Mutations in a minibinder designed against chorismate mutase

The target was chorismate mutase from Actinoplanes, with the sequence: MSAETTTKMDQNTGAAEPLAAEEIRAIRERIDEIDQQIIDLWQERARLSQTVGKTRMASGGTRLVLSREREIVERFREALGPDGAQVALMILRAGRGPL

The starting binder had the sequence: SEEVERKAFEFVDAFQRKLQKAGIDPVEMIKLLEFLQEKVDLAFESGIGVEEQIKETIKELRDLLKELGLSDKDIEELIKMFEEFVKALEKEFN

A model of the two together, with the target as the first chain:
Amino acid sequence: MSAETTTKMDQNTGAAEPLAAEEIRAIRERIDEIDQQIIDLWQERARLSQTVGKTRMASGGTRLVLSREREIVERFREALGPDGAQVALMILRAGRGPL
Amino acid sequence: SEEVERKAFEFVDAFQRKLQKAGIDPVEMIKLLEFLQEKVDLAFESGIGVEEQIKETIKELRDLLKELGLSDKDIEELIKMFEEFVKALEKEFN
Repeated sequence: MSAETTTKMDQNTGAAEPLAAEEIRAIRERIDEIDQQIIDLWQERARLSQTVGKTRMASGGTRLVLSREREIVERFREALGPDGAQVALMILRAGRGPL
Repeated sequence: SEEVERKAFEFVDAFQRKLQKAGIDPVEMIKLLEFLQEKVDLAFESGIGVEEQIKETIKELRDLLKELGLSDKDIEELIKMFEEFVKALEKEFN
């Protein structure tokens, strides 16, 4: 094996050293776990939100309560900044479901 | 009614997507939709002068969209969406 192998970066992590590469891999695994948790919570929230909307309609109300949606967007914006407001808009859209 | 709610969902979704493409802040977007909902509810609940109340609402909507910085083309497209929604509601109320 040539000396060129010792100067190459780890292709999976981009790190130049084995110990840094291992540390990066471990952090990526934790990030992947967090991403899955976010996905699961997103889906659960969407289901719950759609159930609330159906329940409200069955009781004679409306499925869409824009004052509530504004409060949620404002909360996400305060906690996460302008990008958080965009995230909130997306999760609210998912919570409306197909119609 | 289910048909009224379905049309409201469709309008809100399309209207929000257009505003999002134009770069409008989500808080301002929702406030604008709250404004429209309040005006439509008032007009149809009263049943008095609905056409005139909707014309006034369209005038206010145009001004608000201009203040938000939308192009004239985008403003007219959004107003058309709202007009079509109101027309569909009028059919449901007969």

All structures and binding outcomes described here were computed, and none was measured.

With E5D, V12I, Q16R and V27I, the binder's affinity was predicted to hold steady. The first three mutations lay in helix 1 and the fourth in helix 2. Neither this mutant nor the starting design could be placed reliably on the target, and the starting design remained the baseline.

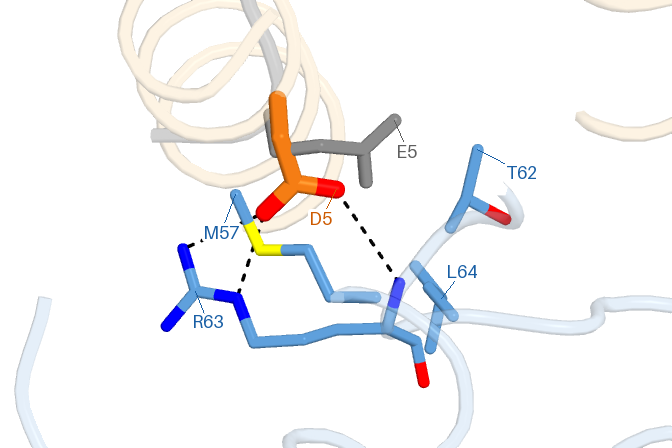
E5D near target Met57, Thr62, Arg63 and Leu64, with the old side chain gray, the new one orange and target residues blue. Only one of the repeated predictions is pictured each time, with dashes for its possible hydrogen bonds; the description keeps to bonds found in a majority of the models.

E2K, Q16S, P26I and M29L likely made a looser binder than the baseline. They reversed a charge and shortened a polar side chain in helix 1, and put branched aliphatic residues in helix 2. The binding mode remained uncertain, so contacts offered no explanation.

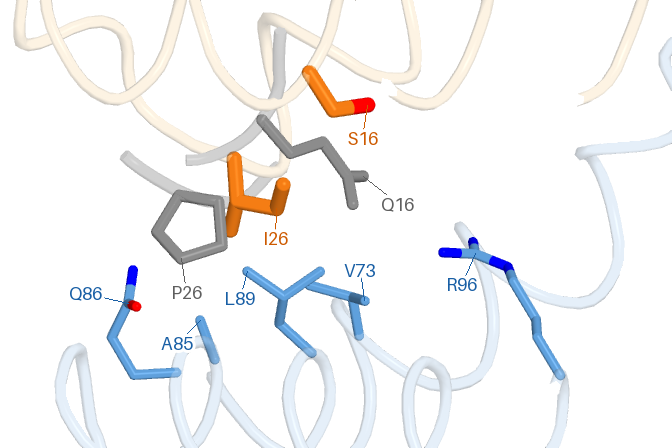
P26I and Q16S with target Val73, Ala85, Gln86, Leu89 and Arg96.

For P26F and L33I, the prediction was that binding went down. Helix 2 gained an aromatic ring in place of proline and a β-branched residue in place of leucine, but still had no dependable position on the target.

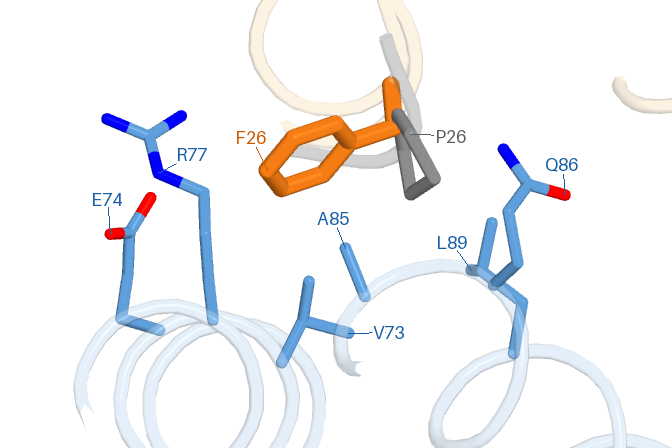
P26F with target Val73, Arg77, Ala85 and Leu89.

Computed against the baseline, P26Y with E34R was negative for binding. This mutant paired another aromatic replacement of proline with a charge reversal in helix 2, and its placement was again too uncertain to interpret.

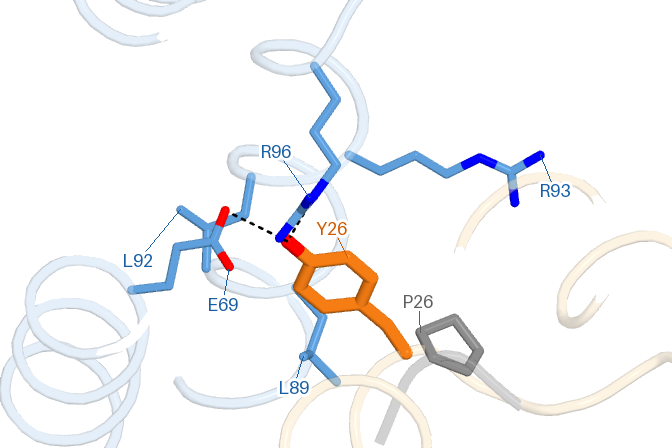
P26Y with target Glu69, Leu89 and Arg96, the old binder superimposed on the new pose.

E5L, E10Y, D13E and Q16S appeared to have no effect on predicted binding. Trading two acidic residues of helix 1 for more hydrophobic ones, alongside two polar substitutions, did not yield a defined interface.

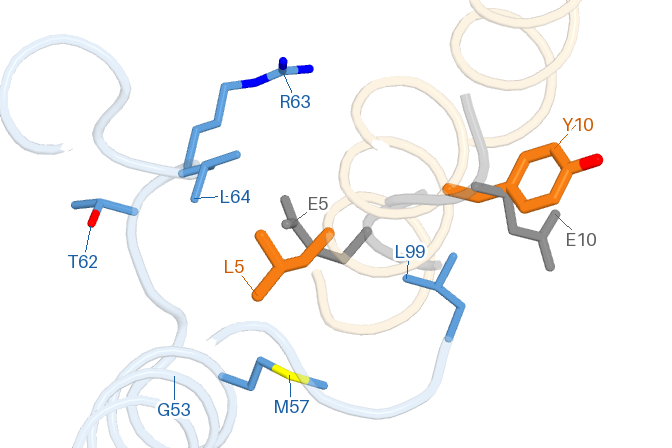
E5L and E10Y with target Met57, Thr62, Leu64 and Leu99.

With E2A, I24L, P26L and I30S, affinity was expected to fall. The mutations spanned helix 1, the following loop and helix 2, and gave no trustworthy contacts. Every mutant that replaced binder Pro26 had fared worse, suggesting that proline suited the start of helix 2, although it was never changed alone.

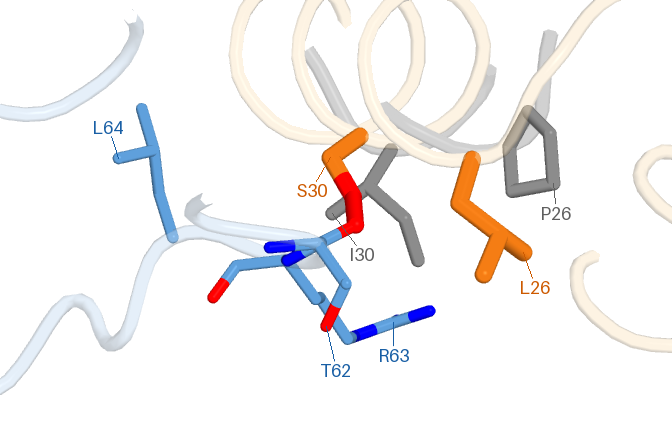
I30S and P26L with target Thr62, Arg63 and Leu64, the old binder superimposed on the new pose.

E5L, D13N and I30Y likely made a far tighter binder, and the complex now had a well-defined geometry. In helix 2, binder Tyr30 lay against target Leu66, Glu69, Arg70, Val73, Leu89 and Leu92 and hydrogen-bonded to Glu69 and Arg96. Tyrosine plausibly suited this mixed surface by offering both a broad ring and a hydroxyl, which isoleucine lacks. In helix 1, binder Asn13 hydrogen-bonded to target Arg96, while binder Leu5 rested on the target around Met57 and Thr62. E5L had not sufficed in an earlier combination, but no mutation was isolated here. This mutant became the baseline.

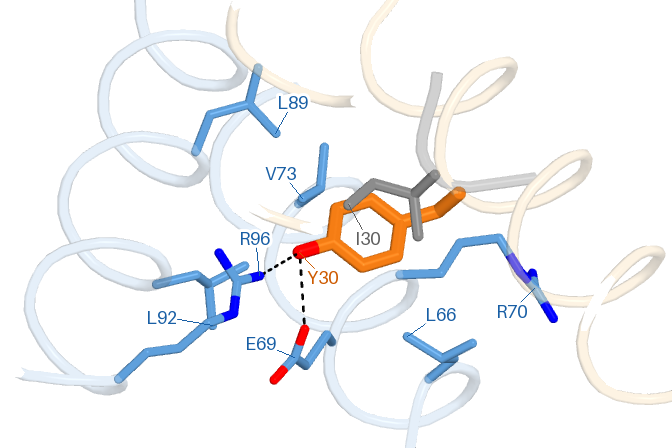
I30Y with target Leu66, Glu69, Arg70, Val73, Leu89, Leu92 and Arg96.

For N13L, Q20M and D25E, predicted binding was sharply down. In the baseline, binder Asn13 and Gln20 hydrogen-bonded to target Arg96 and Gln86, respectively, and Asp25 in the binder's loop formed a salt bridge with target Arg77. The mutant could no longer be placed reliably, perhaps because leucine and methionine could not replace the amide hydrogen bonds.

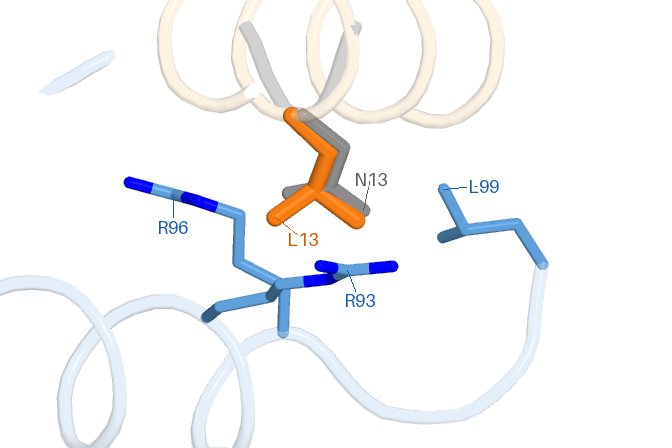
N13L with target Arg93, Arg96 and Leu99, the mutant superimposed on the earlier design's pose.

The computed effect of N13E with T57I was negative for binding. Binder Glu13 formed a salt bridge with target Arg96 in place of the hydrogen bond, while position 57 in helix 3 stayed off the interface. Elsewhere, helix 1 lost contacts with target Gly60, Thr62 and Leu99, so the charge pair may have come at a cost to the fit of the helix.

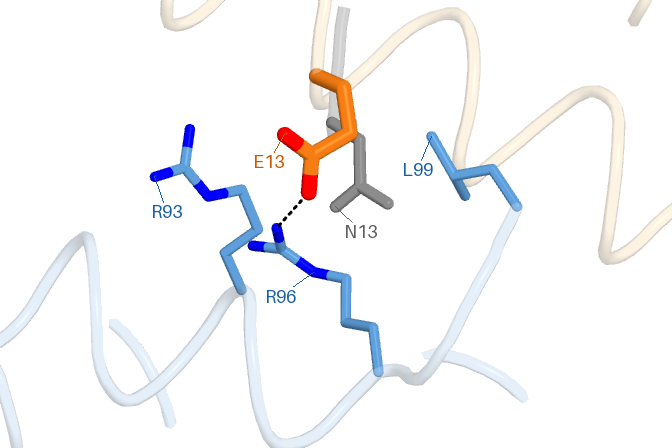
N13E with target Arg93, Arg96 and Leu99.

F9Y, E10Q, V12I and K18E, all in helix 1, appeared to improve modelled binding. Binder Tyr9 kept the ring's contacts with target Leu64, Arg96 and Leu99 but left Met57, and binder Gln10 stayed on target Leu99. Binder Ile12 only grazed the target, where valine had packed on its Arg96, and position 18 made no lasting contact. These local changes did not explain the gain, although binder Asn13, Met29 and Glu34 newly reached target Arg93, Leu89 and Ser67, respectively, as some contacts near the binder's N terminus disappeared. All four mutations were carried forward.

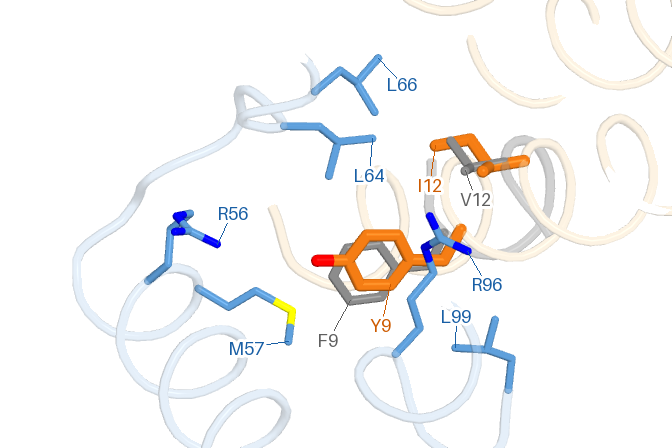
F9Y and V12I with target Met57, Leu64, Leu66, Arg96 and Leu99.

With Q16E and Y30V, affinity was predicted to fall steeply. Binder Val30 touched only target Arg70, giving up tyrosine's wider packing and its hydrogen bonds to target Glu69 and Arg96. Binder Glu16 exchanged a hydrogen bond for a salt bridge with target Arg96, but also sat near the like charge of target Glu69. Both the vacated space and this repulsion could have contributed.

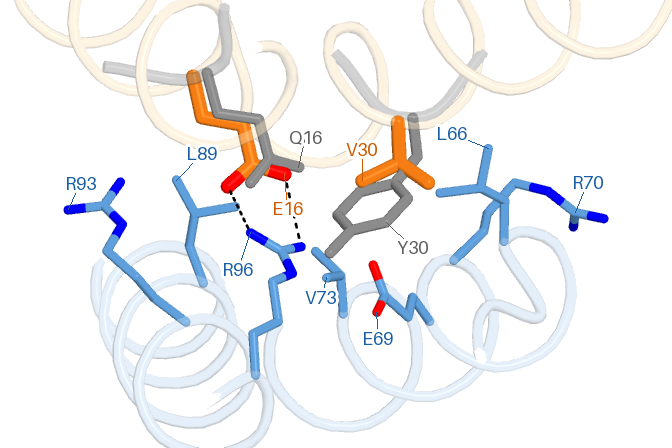
Y30V and Q16E with target Leu66, Glu69, Arg70, Leu89 and Arg96.

R6V and Q20S likely left the binder neither tighter nor looser. Binder position 6 lost a marginal contact with target Leu99, and the shorter Ser20 lost the hydrogen bond to target Gln86. That bond therefore seemed dispensable here, pointing to N13L or D25E as likelier causes of the earlier loss involving Q20M. The baseline was unchanged.

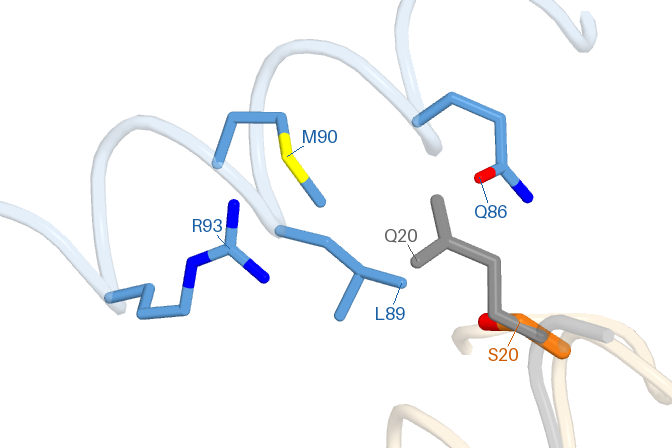
Q20S with target Gln86, Leu89, Met90 and Arg93.

For L5S, Q10I, V27W and Q37L, the prediction was reduced binding. Binder Ser5 kept target Met57 but lost Leu64, and binder Leu37 in helix 2 could not reproduce glutamine's hydrogen bond to the backbone of target Leu64. Binder Ile10 and Trp27 met the same partners as their predecessors. A poorer hold around target Leu64 was one possible cause.

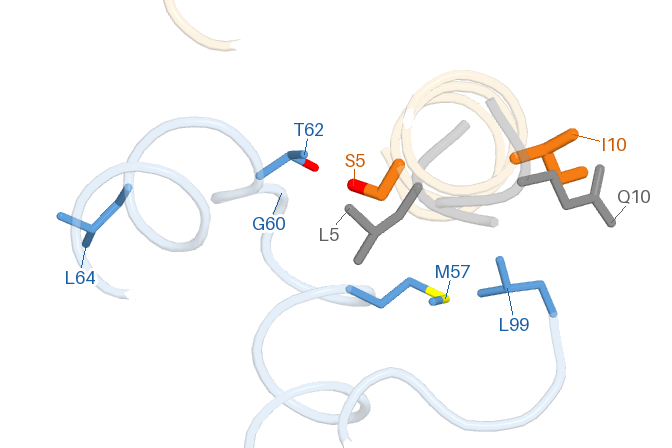
L5S and Q10I with target Met57, Thr62, Leu64 and Leu99.

Computed against the baseline, L5K, Y9K, Q10E and N13E were strongly negative for binding. Binder Lys5 traded packing on target Met57 and Leu64 for a hydrogen bond to the Gly60 backbone. Binder Lys9 lost the ring's contact with target Arg96, binder Glu10 left target Leu99, and binder Glu13 merely brushed target Arg96. Charging this face of helix 1 probably suited the target's nonpolar side chains poorly.

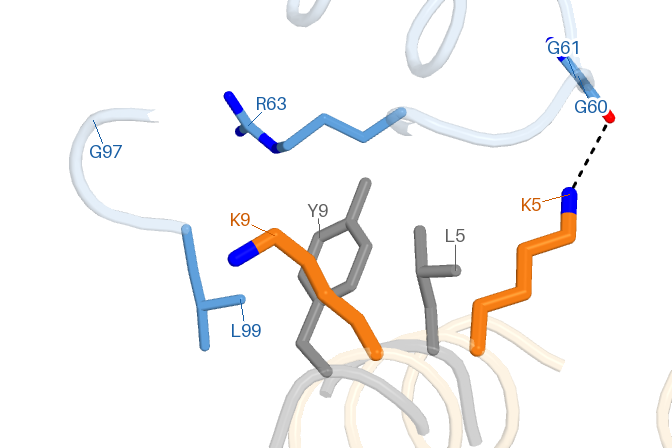
Y9K and L5K with target Gly60, Arg63 and Leu99, the old binder superimposed on the new pose.

Q16V and F85Y appeared to strengthen predicted binding. Binder Val16 gave up glutamine's hydrogen bond to target Arg96 but stayed against target Leu89, a reasonable partner for a small hydrophobic residue. Binder Tyr85 in helix 4 came just within reach of target Thr62, whereas phenylalanine had made no lasting contact. Binder Ile12 and Leu33 gained packing on target Leu66 as helix 1 lost contacts with target Leu64. The benefit could not be assigned to either mutation, and both entered the baseline.

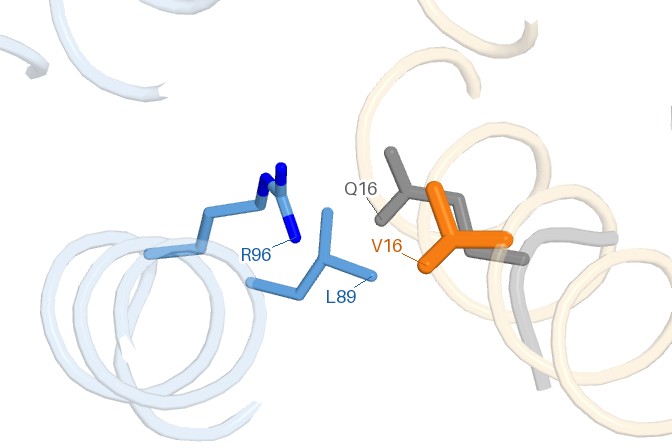
Q16V with target Leu89 and Arg96.

With I12D, M29I and Y85N, affinity was expected to drop greatly. Binder Ile12 had packed against target Leu66 and Arg96, whereas aspartate met only Leu64, placing a carboxylate beside a hydrophobic side chain at a probable cost in desolvation. Binder Ile29 scarcely reached target Leu89, on which methionine had rested, and binder Asn85 left the target. The salt bridge from binder Glu45 to target Arg63 also disappeared.

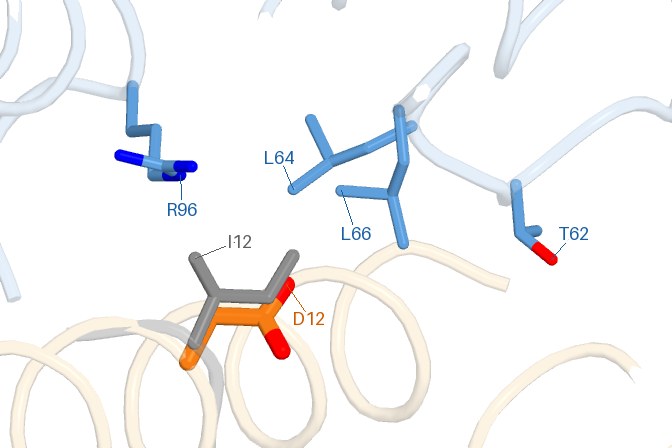
I12D with target Thr62, Leu64, Leu66 and Arg96.

E2M, Y9H and I12V likely made the binder looser. Binder Met2 gained a contact with target Met57, and binder His9 kept target Arg96 and Leu99 while adding Leu64. The smaller binder Val12, however, lost target Leu66, as did binder Leu33. Packing around that leucine may have mattered more than the added contacts.

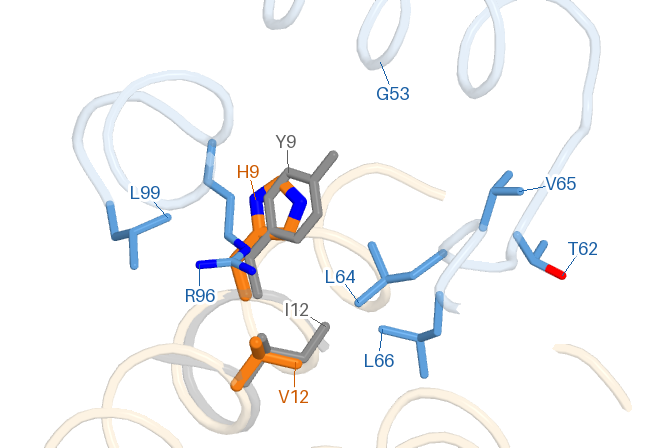
Y9H and I12V with target Leu64, Leu66, Arg96 and Leu99.

For D25S and Q37N, computed binding was down. Serine removed the salt bridge between the binder's loop and target Arg77. Binder Asn37, a methylene shorter than glutamine, kept target Leu66 but no longer reached Thr62 or Arg63. Binder Tyr30, Leu33 and Glu34 also lost target Leu66, suggesting that helix 2 was less well seated.

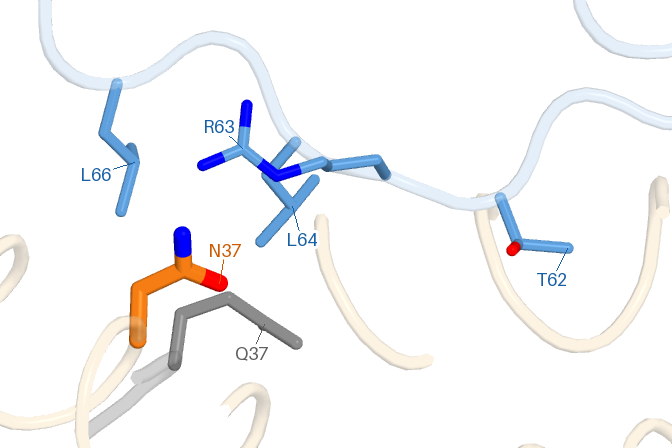
Q37N with target Thr62, Arg63, Leu64 and Leu66.

The computed outcome of Y9F with V27I was flat for binding. Binder Phe9 lay against target Arg96 and Leu99 just as tyrosine had, implying that the hydroxyl added little. Binder Ile27 kept valine's contacts with target Glu74 and Arg77 and added Val73 without evident benefit. Neither mutation was retained.

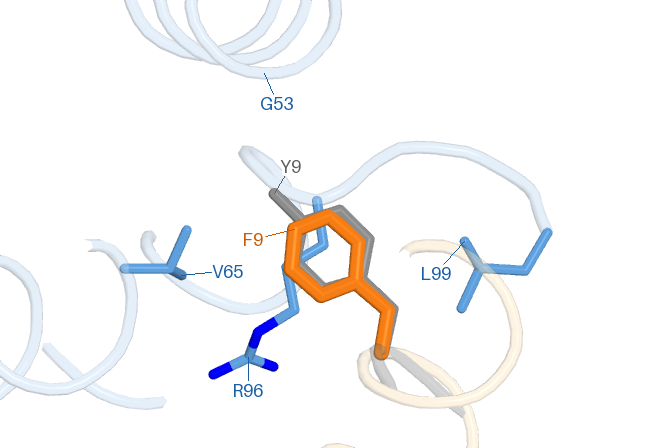
Y9F with target Gly53, Val65, Arg96 and Leu99.

The best design carried E5L, F9Y, E10Q, V12I, D13N, Q16V, K18E, I30Y and F85Y. It had a confidently modelled interface and was predicted to bind far better than the starting design. Its sequence was: SEEVLRKAYQFINAFVRELQKAGIDPVEMYKLLEFLQEKVDLAFESGIGVEEQIKETIKELRDLLKELGLSDKDIEELIKMFEEYVKALEKEFN

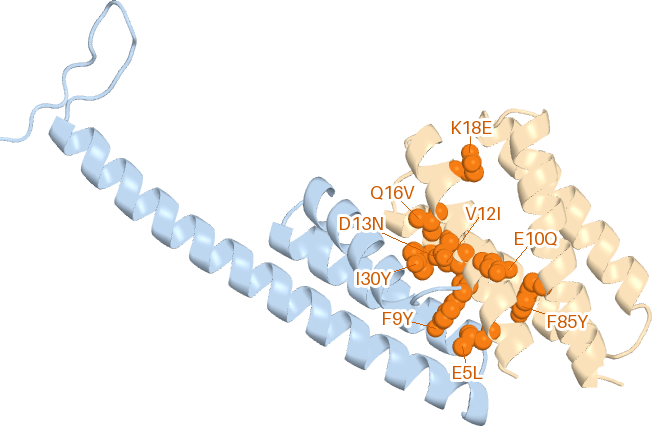
The final complex, with the target pale blue, the binder pale orange and side chains that differ from the start as orange spheres.

Overall, the predictions favored a binder that met this target with helices 1 and 2, although most assignments were inferred from combined mutations. At the centre, they favored tyrosine at binder position 30, covering target Leu66, Arg70 and Val73 and hydrogen-bonding to Glu69 and Arg96. Around target Arg96, they favored a neutral asparagine at binder position 13 and either tyrosine or phenylalanine at 9. Nonpolar side chains completed the core, with binder Leu5 on target Met57, binder Ile12 and Leu33 on target Leu66, and binder Val16, Pro26 and Met29 on target Leu89. Binder Gln37 supplied the length to reach target Thr62 and Arg63.

Acidic residues had their place in the loop and helix 2, where binder Asp25 paired with target Arg77, binder Glu34 with target Arg70, and binder Asp41 and Glu45 with target Arg63. Binder positions 6, 20 and 27 tolerated some change. The predictions disfavored mutants that replaced binder Pro26, shrank Ile12, Tyr30 or Gln37, removed the charge of Asp25, or put charges at positions 5, 9, 12, 13 or 16, even when a salt bridge to target Arg96 resulted.